Designing a nanobody against ribonuclease P protein

How does a binder grip a surface that offers both charged groups and small, greasy side chains? On the protein component of ribonuclease P from Actinomycetota, this site mixes aspartates, which are costly to take out of water, with alanines and exposed backbone. The structures and binding effects here are plausible, but all are computed and none measured.

Target: MLPARSRMTDAADFRSAMRQGSRSGRATVVVYVVQTGDAESMAGFAVSKAVGGAVMRNRVKRRLRAIMAALLPTLPHGTAVVIRALPRSAEVDFARLRADVTDAVDTARRKAALA

Starting nanobody: DVQLVESGGGLVQAGGSLRVSCAASGRTSNRLNMGWFRQAPGKEREFVAAITGFRDRTYYADSVKGRFTISRDSAKNTVYLQMNSLKPEDTAVYYCAAGRFFGGGRPTDEGTYDYWGQGTQVTVSS

Folding the sequences together gives this model.
Amino acid sequence: MLPARSRMTDAADFRSAMRQGSRSGRATVVVYVVQTGDAESMAGFAVSKAVGGAVMRNRVKRRLRAIMAALLPTLPHGTAVVIRALPRSAEVDFARLRADVTDAVDTARRKAALA
Amino acid sequence: DVQLVESGGGLVQAGGSLRVSCAASGRTSNRLNMGWFRQAPGKEREFVAAITGFRDRTYYADSVKGRFTISRDSAKNTVYLQMNSLKPEDTAVYYCAAGRFFGGGRPTDEGTYDYWGQGTQVTVSS
Repeated sequence: MLPARSRMTDAADFRSAMRQGSRSGRATVVVYVVQTGDAESMAGFAVSKAVGGAVMRNRVKRRLRAIMAALLPTLPHGTAVVIRALPRSAEVDFARLRADVTDAVDTARRKAALA
Repeated sequence: DVQLVESGGGLVQAGGSLRVSCAASGRTSNRLNMGWFRQAPGKEREFVAAITGFRDRTYYADSVKGRFTISRDSAKNTVYLQMNSLKPEDTAVYYCAAGRFFGGGRPTDEGTYDYWGQGTQVTVSS
């Protein structure tokens, strides 16, 4: 499970990552990646009412947290990842959501390296 | 490429103040992590202070905490090190460094930084 210290909760952190981060989109998510200079990596999740009702939003958020619990340790220290769920995220299975997140994070990191 | 140009070094008496600056120019789409390191004669280069591109978080070596302040003017891509209560032990060449840290690493580690300036001399007399 994603530890509390790895969860982005500060609204200013979300805004900074979305403004300054490298962005990559897939059918189910938009991902923003930035290096913070901190020792710990973190992940933030934005799941709006456009995704569905409360039960569905909680399910999508739970799946994204599980995906990032596995992915975040494989990234360099100090990586911040914000995942914005799109409506399609509620319509796909876990494997597809995981593939979209993994692919989008990889692409965003490659874009950051080229910038 | 990013080029770093330091300025503001000089001679100052112990107890005095000095501000050094580092202007970053060149191709960059993101705010850089920036730091100051210093090297006294016969010693290894050591970390002084850093400011991150993400949320302008600041880091200081224990030897300068409370005396030095790092800050950024994002409009000018310029970072400043305000040095107060200077001591002869602060005498060194001060180097500006910048990096994106995209491979990870800590702001205190010189190996984390990709770009370096040529340095500016700060001399603190007794």

Numbering runs sequentially along each chain, without an antibody scheme. Every swap is made in the nanobody and judged against the baseline, the best design so far.

In the binder's CDR2 loop, Phe54 lies against the target's Asp13, Ser16, Ala17, Val34 and Thr36. Would tyrosine in place of Phe54 improve predicted binding? Yes, greatly, and this becomes the baseline. Tyr54 hydrogen-bonds to the side chain and backbone of Asp13 and reaches Met42. In this setting, a ring with a polar tip may suit the mixed surface.

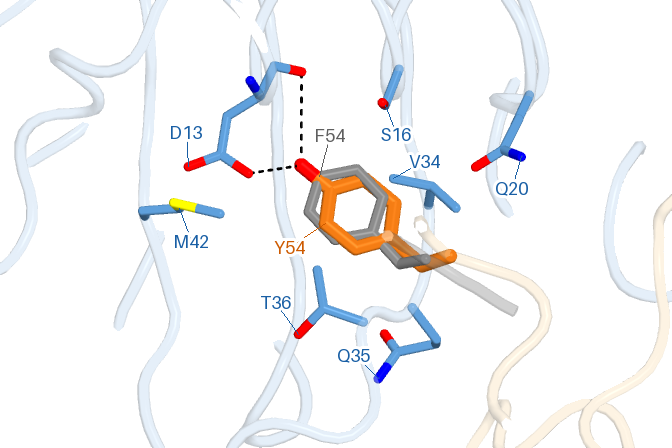
Tyrosine in place of Phe54 near target Asp13 and Val34, with the old side chain gray, the new orange and the target blue. Here and below, any dashes link polar atoms that lie close in one sampled model; the discussion ignores those that don't recur across predictions.

Arg57, also in CDR2, forms salt bridges with the target's Asp13 and Asp38. What is the predicted outcome of asparagine in place of Arg57? A large reduction. Asn57 only grazes Asp38, the binder shifts, and Tyr54 loses its bond to the Asp13 side chain. A short, neutral amide probably cannot span these acids.

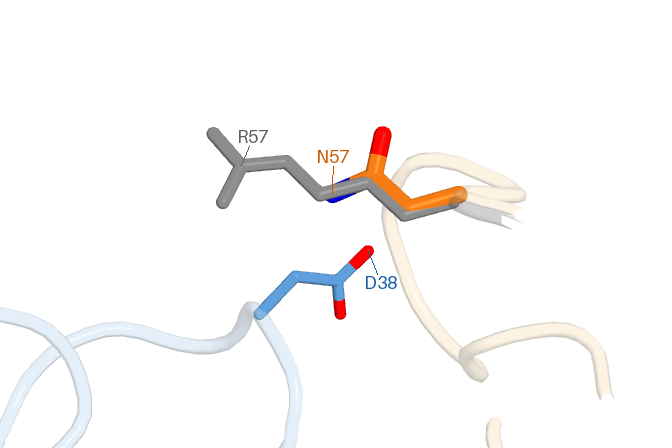
Asparagine in place of Arg57 near target Asp38, with the old binder overlaid on the new pose.

In CDR3, Arg100 hydrogen-bonds to the target's backbone at Ala115, while Gly104 brushes Gln35, Pro76 and His77. How does a design with lysine in place of Arg100 and leucine in place of Gly104 fare? Far worse, by prediction. The model finds no reliable placement for it, and either swap could be responsible.

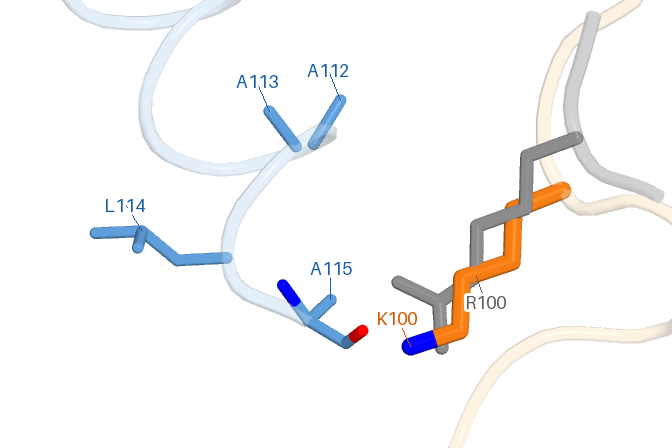
Lysine in place of Arg100, overlaid on the baseline pose near target Ala112 to Ala115.

Tyr59, in CDR2, hydrogen-bonds to the target's Asp38. How does valine in place of Tyr59 change predicted affinity? It probably lowers it sharply. No dependable binding arrangement emerges. Perhaps a small, branched side chain supports this region less well than a flat ring.

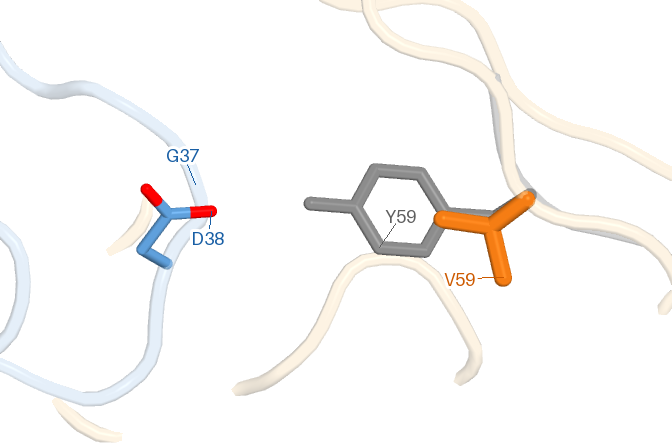
Valine in place of Tyr59, overlaid on the baseline pose near target Gly37 and Asp38.

Tyr59 therefore keeps its bond to Asp38, and Phe101 in CDR3 lightly touches the target's Gln35 and Gly37. Is predicted binding lower or higher with arginine in place of Tyr59 and isoleucine in place of Phe101? Much lower. The placement is again uncertain. Offering the acid a positive charge does not suffice here, though the swaps cannot be judged separately.

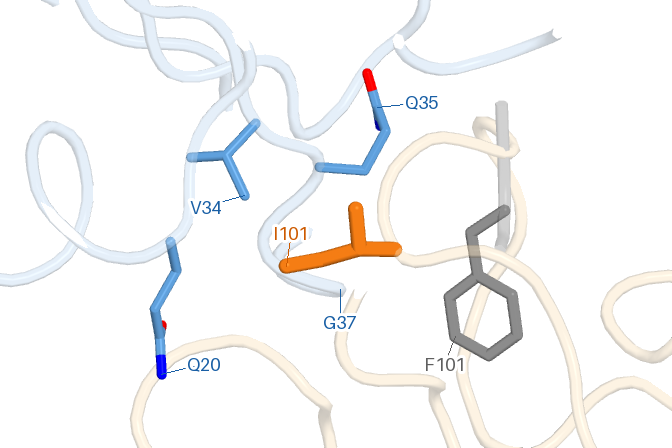
Isoleucine in place of Phe101, overlaid on the baseline pose near target Gln35 and Gly37.

Arg31, in CDR1, just reaches the target's Gln20. Would glycine in place of Arg31 improve the modelled binding? No, it is a setback. Gly31 makes no lasting contact, and Arg100 loses its bond to Ala115. Glycine's flexibility may unsettle the neighbouring loops.

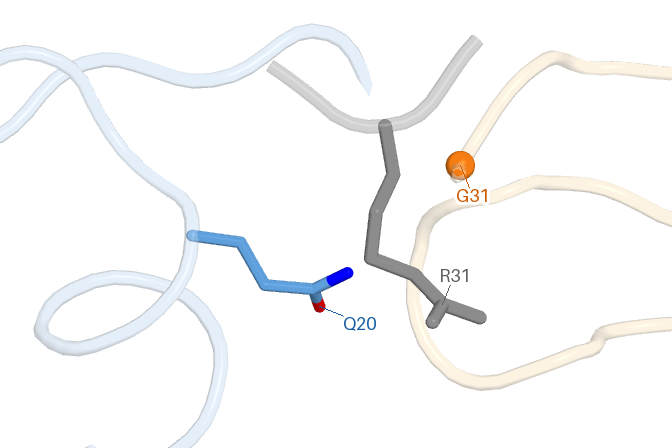
Glycine in place of Arg31 near target Gln20.

Phe102, in CDR3, rests on the target's helical Ala112 and Ala113. What outcome is predicted for leucine in place of Phe102? An improvement, which we carry forward. Leu102 covers the same alanines, and the binder's Arg106 now lies against Asp38. The smaller hydrophobic group may let the loop settle more comfortably.

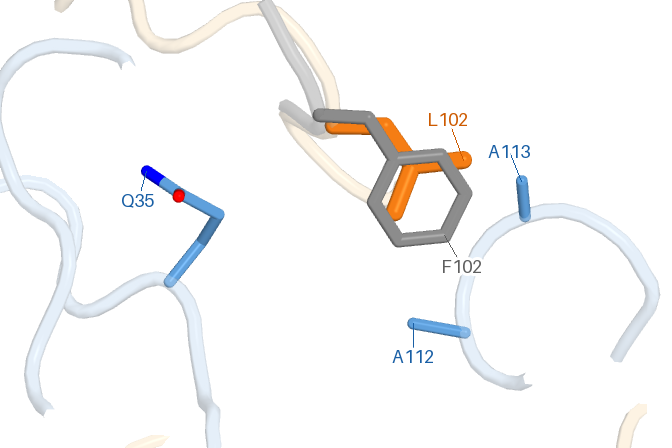
Leucine in place of Phe102 near target Ala112 and Ala113.

Back in CDR2, Gly53 makes a backbone hydrogen bond with the target's Gln20, and Tyr59 still bonds to Asp38. How does a design with phenylalanine in place of Gly53 and histidine in place of Tyr59 compare? It is predicted to fare far better, and both swaps enter the baseline. Phe53 keeps the backbone bond and adds packing against Gln20, while His59 has no stable target contact. The added packing is a plausible cause, but this design cannot apportion credit. It does show that the bond from position 59 is dispensable here.

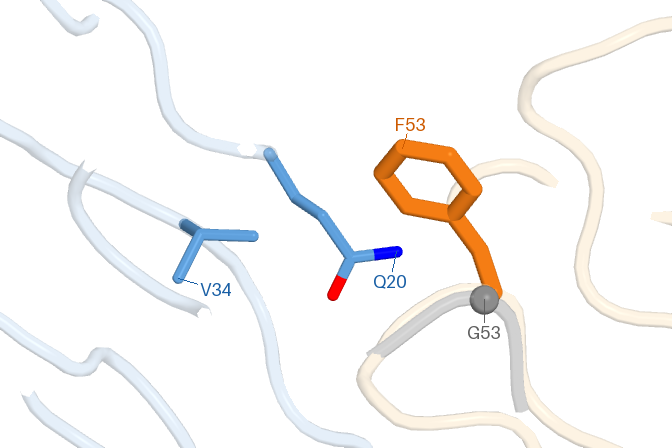
Phenylalanine in place of Gly53 near target Gln20 and Val34.

Thr28, in CDR1, skims the target's Ala115. How does asparagine in place of Thr28 change expected affinity? It probably leaves it unchanged, so threonine stays. Asn28 touches just as lightly, suggesting that these small polar residues contribute little at the rim.

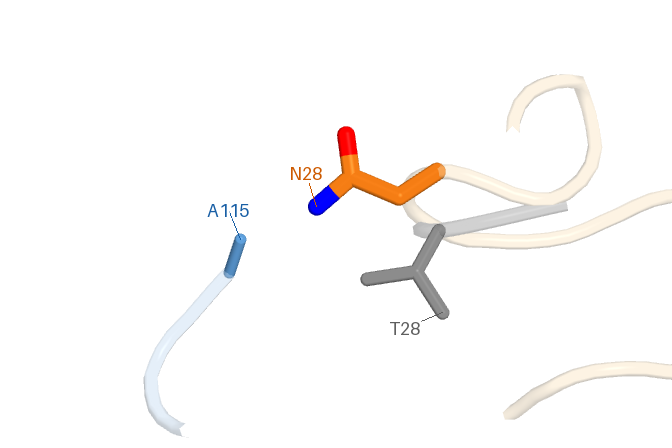
Asparagine in place of Thr28 near target Ala115.

Tyr54 still hydrogen-bonds to the target's Asp13 and lies across the surrounding patch. Is predicted binding lower or higher with phenylalanine in place of Tyr54, reversing the first swap? Neither; it is essentially the same, and we keep tyrosine. Phe54 retains the packing without the hydrogen bonds. The hydroxyl's value seems to depend on context, perhaps shrinking once other contacts hold the loop.

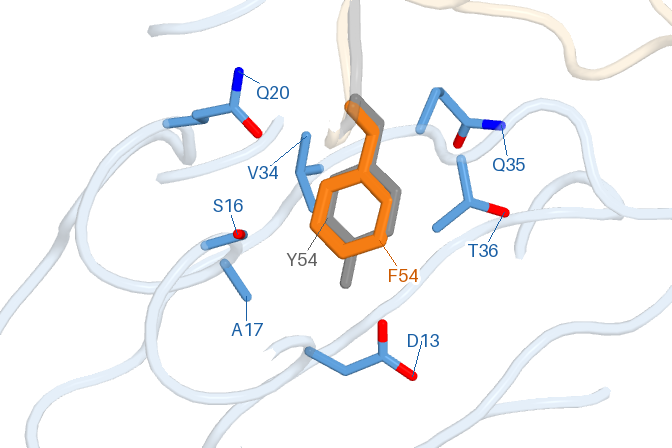
Phenylalanine in place of Tyr54 near target Asp13, Ser16, Ala17, Val34 and Thr36.

Gly103, in CDR3, makes glancing contact with the target's Pro76. Would tyrosine in place of Gly103 improve predicted binding? No, it is a lateral change, and glycine remains. Tyr103 also only skims Pro76, so its extra bulk presumably finds little to cover.

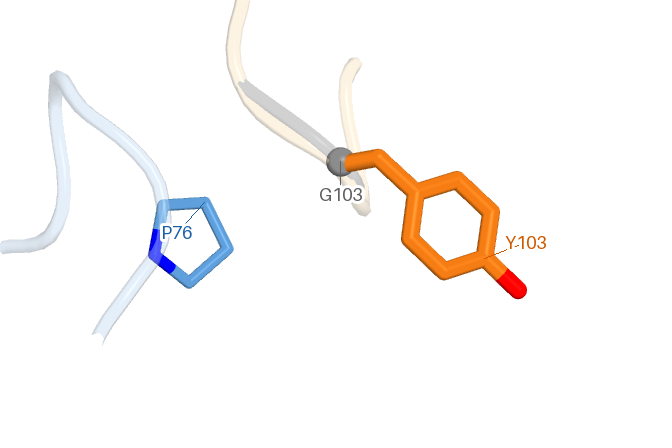
Tyrosine in place of Gly103 near target Pro76.

Phe53 holds the target's Gln20 through packing and a backbone bond. What is the computed outcome of leucine in place of Phe53? A large reduction. Leu53 merely brushes Ser16 and Gln20, and both it and the binder's Arg55 lose their backbone bonds to Gln20. Hydrophobicity alone seems insufficient; a flat ring may seat the loop better.

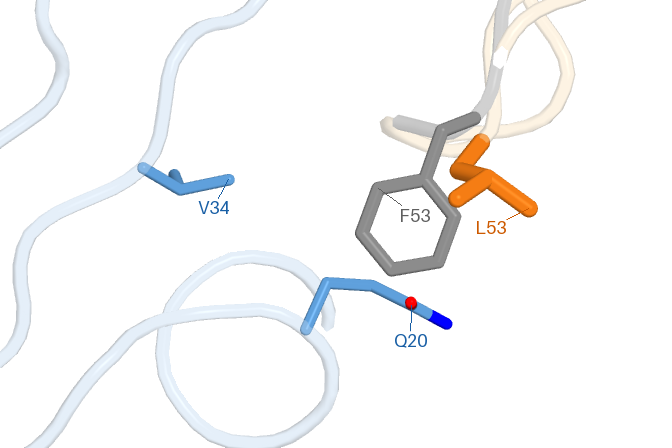
Leucine in place of Phe53 near target Gln20 and Val34.

Arg57 still pairs with the target's Asp13 and Asp38. How does asparagine in place of Arg57 fare on the present baseline? Far worse, the model predicts. Asn57 keeps no consistent contact, although Phe53 now reaches Val34. The same loss in two settings suggests a real need for arginine's reach and charge.

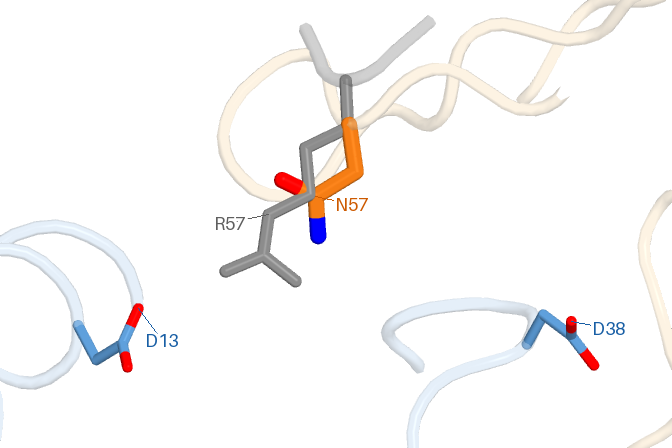
Asparagine in place of Arg57 near target Asp13 and Asp38.

Arg100 now hydrogen-bonds to the target's backbone at Ala112 and Ala115. How does glutamine in place of Arg100 change predicted affinity? Probably not at all, so arginine stays. Gln100 only grazes those residues and Gln35. The lost bonds may be worth little because water can replace them.

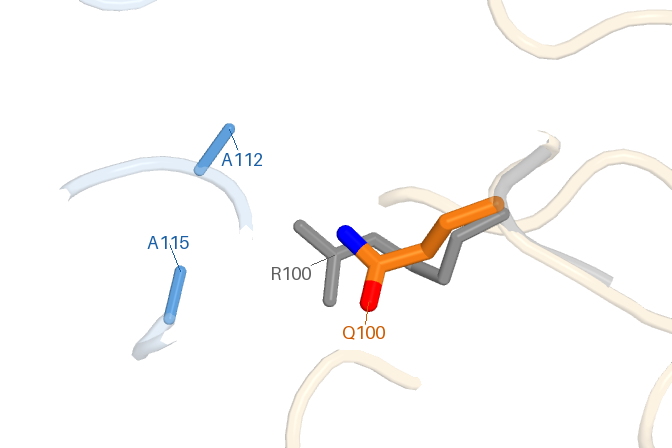
Glutamine in place of Arg100 near target Ala112 and Ala115.

Consider again Phe53, seated against the target's Gln20. Is modelled binding lower or higher with tryptophan in place of Phe53? Much lower. Trp53 packs against Gln20 and Val34, but the backbone bonds from positions 53 and 55 to Gln20 disappear. Tyr54 also trades its bonds to Asp13 for one to the Ala17 backbone. The larger ring probably displaces the loop.

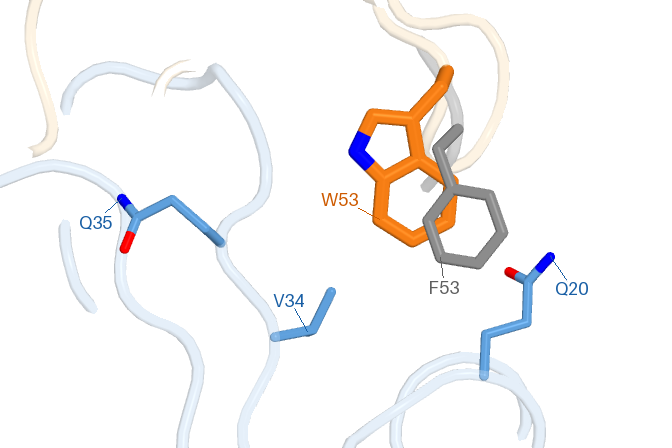
Tryptophan in place of Phe53 near target Gln20, Val34 and Gln35.

Arg31 now hydrogen-bonds to the backbone of the target's Gln20, the residue Phe53 holds. Would glutamine in place of Arg31 with threonine in place of Phe53 improve predicted binding? No, it is a major setback. Gln31 loses steady contact, Thr53 keeps the backbone bond without the packing, and Arg55 loses its bond to Gln20. A looser grip on Gln20 is the likely reason, though neither swap is isolated.

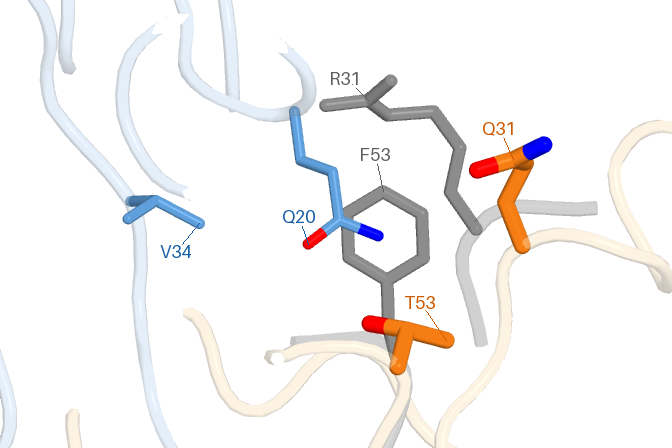
Threonine in place of Phe53 and glutamine in place of Arg31 near target Gln20 and Val34.

The best design carries Phe53, Tyr54, His59 and Leu102. It is predicted to bind far better than the starting nanobody, with a confidently modelled interface.

Final nanobody: DVQLVESGGGLVQAGGSLRVSCAASGRTSNRLNMGWFRQAPGKEREFVAAITFYRDRTHYADSVKGRFTISRDSAKNTVYLQMNSLKPEDTAVYYCAAGRFLGGGRPTDEGTYDYWGQGTQVTVSS

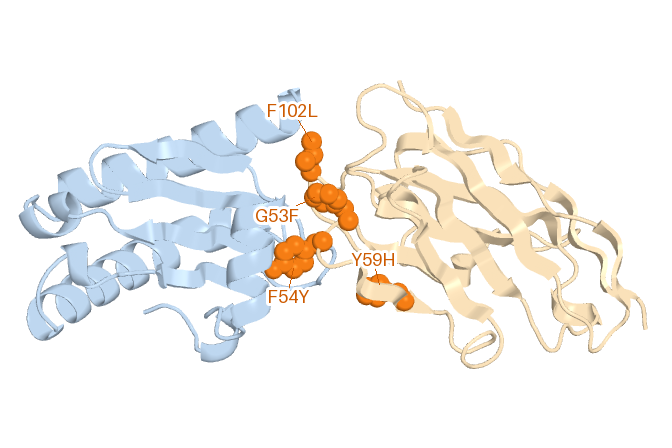
The final complex, target pale blue and binder pale orange, with side chains that differ from the start as orange spheres.

So what does this target want? The predictions favor an interface centred on the binder's CDR2: phenylalanine at 53 against the target's Gln20, tyrosine or, in the final setting, phenylalanine at 54, and arginine at 57 between Asp13 and Asp38. Arg55, never varied, adds salt bridges to the target's Asp10 and Asp13. Around this core they favor arginine at binder position 31 and leucine at 102 against the target's alanines, while 28, 100 and 103 tolerate the single swaps tried. They argue against a short, neutral residue at 57, glycine at 31, valine at 59, and either leucine or the bulkier tryptophan at 53.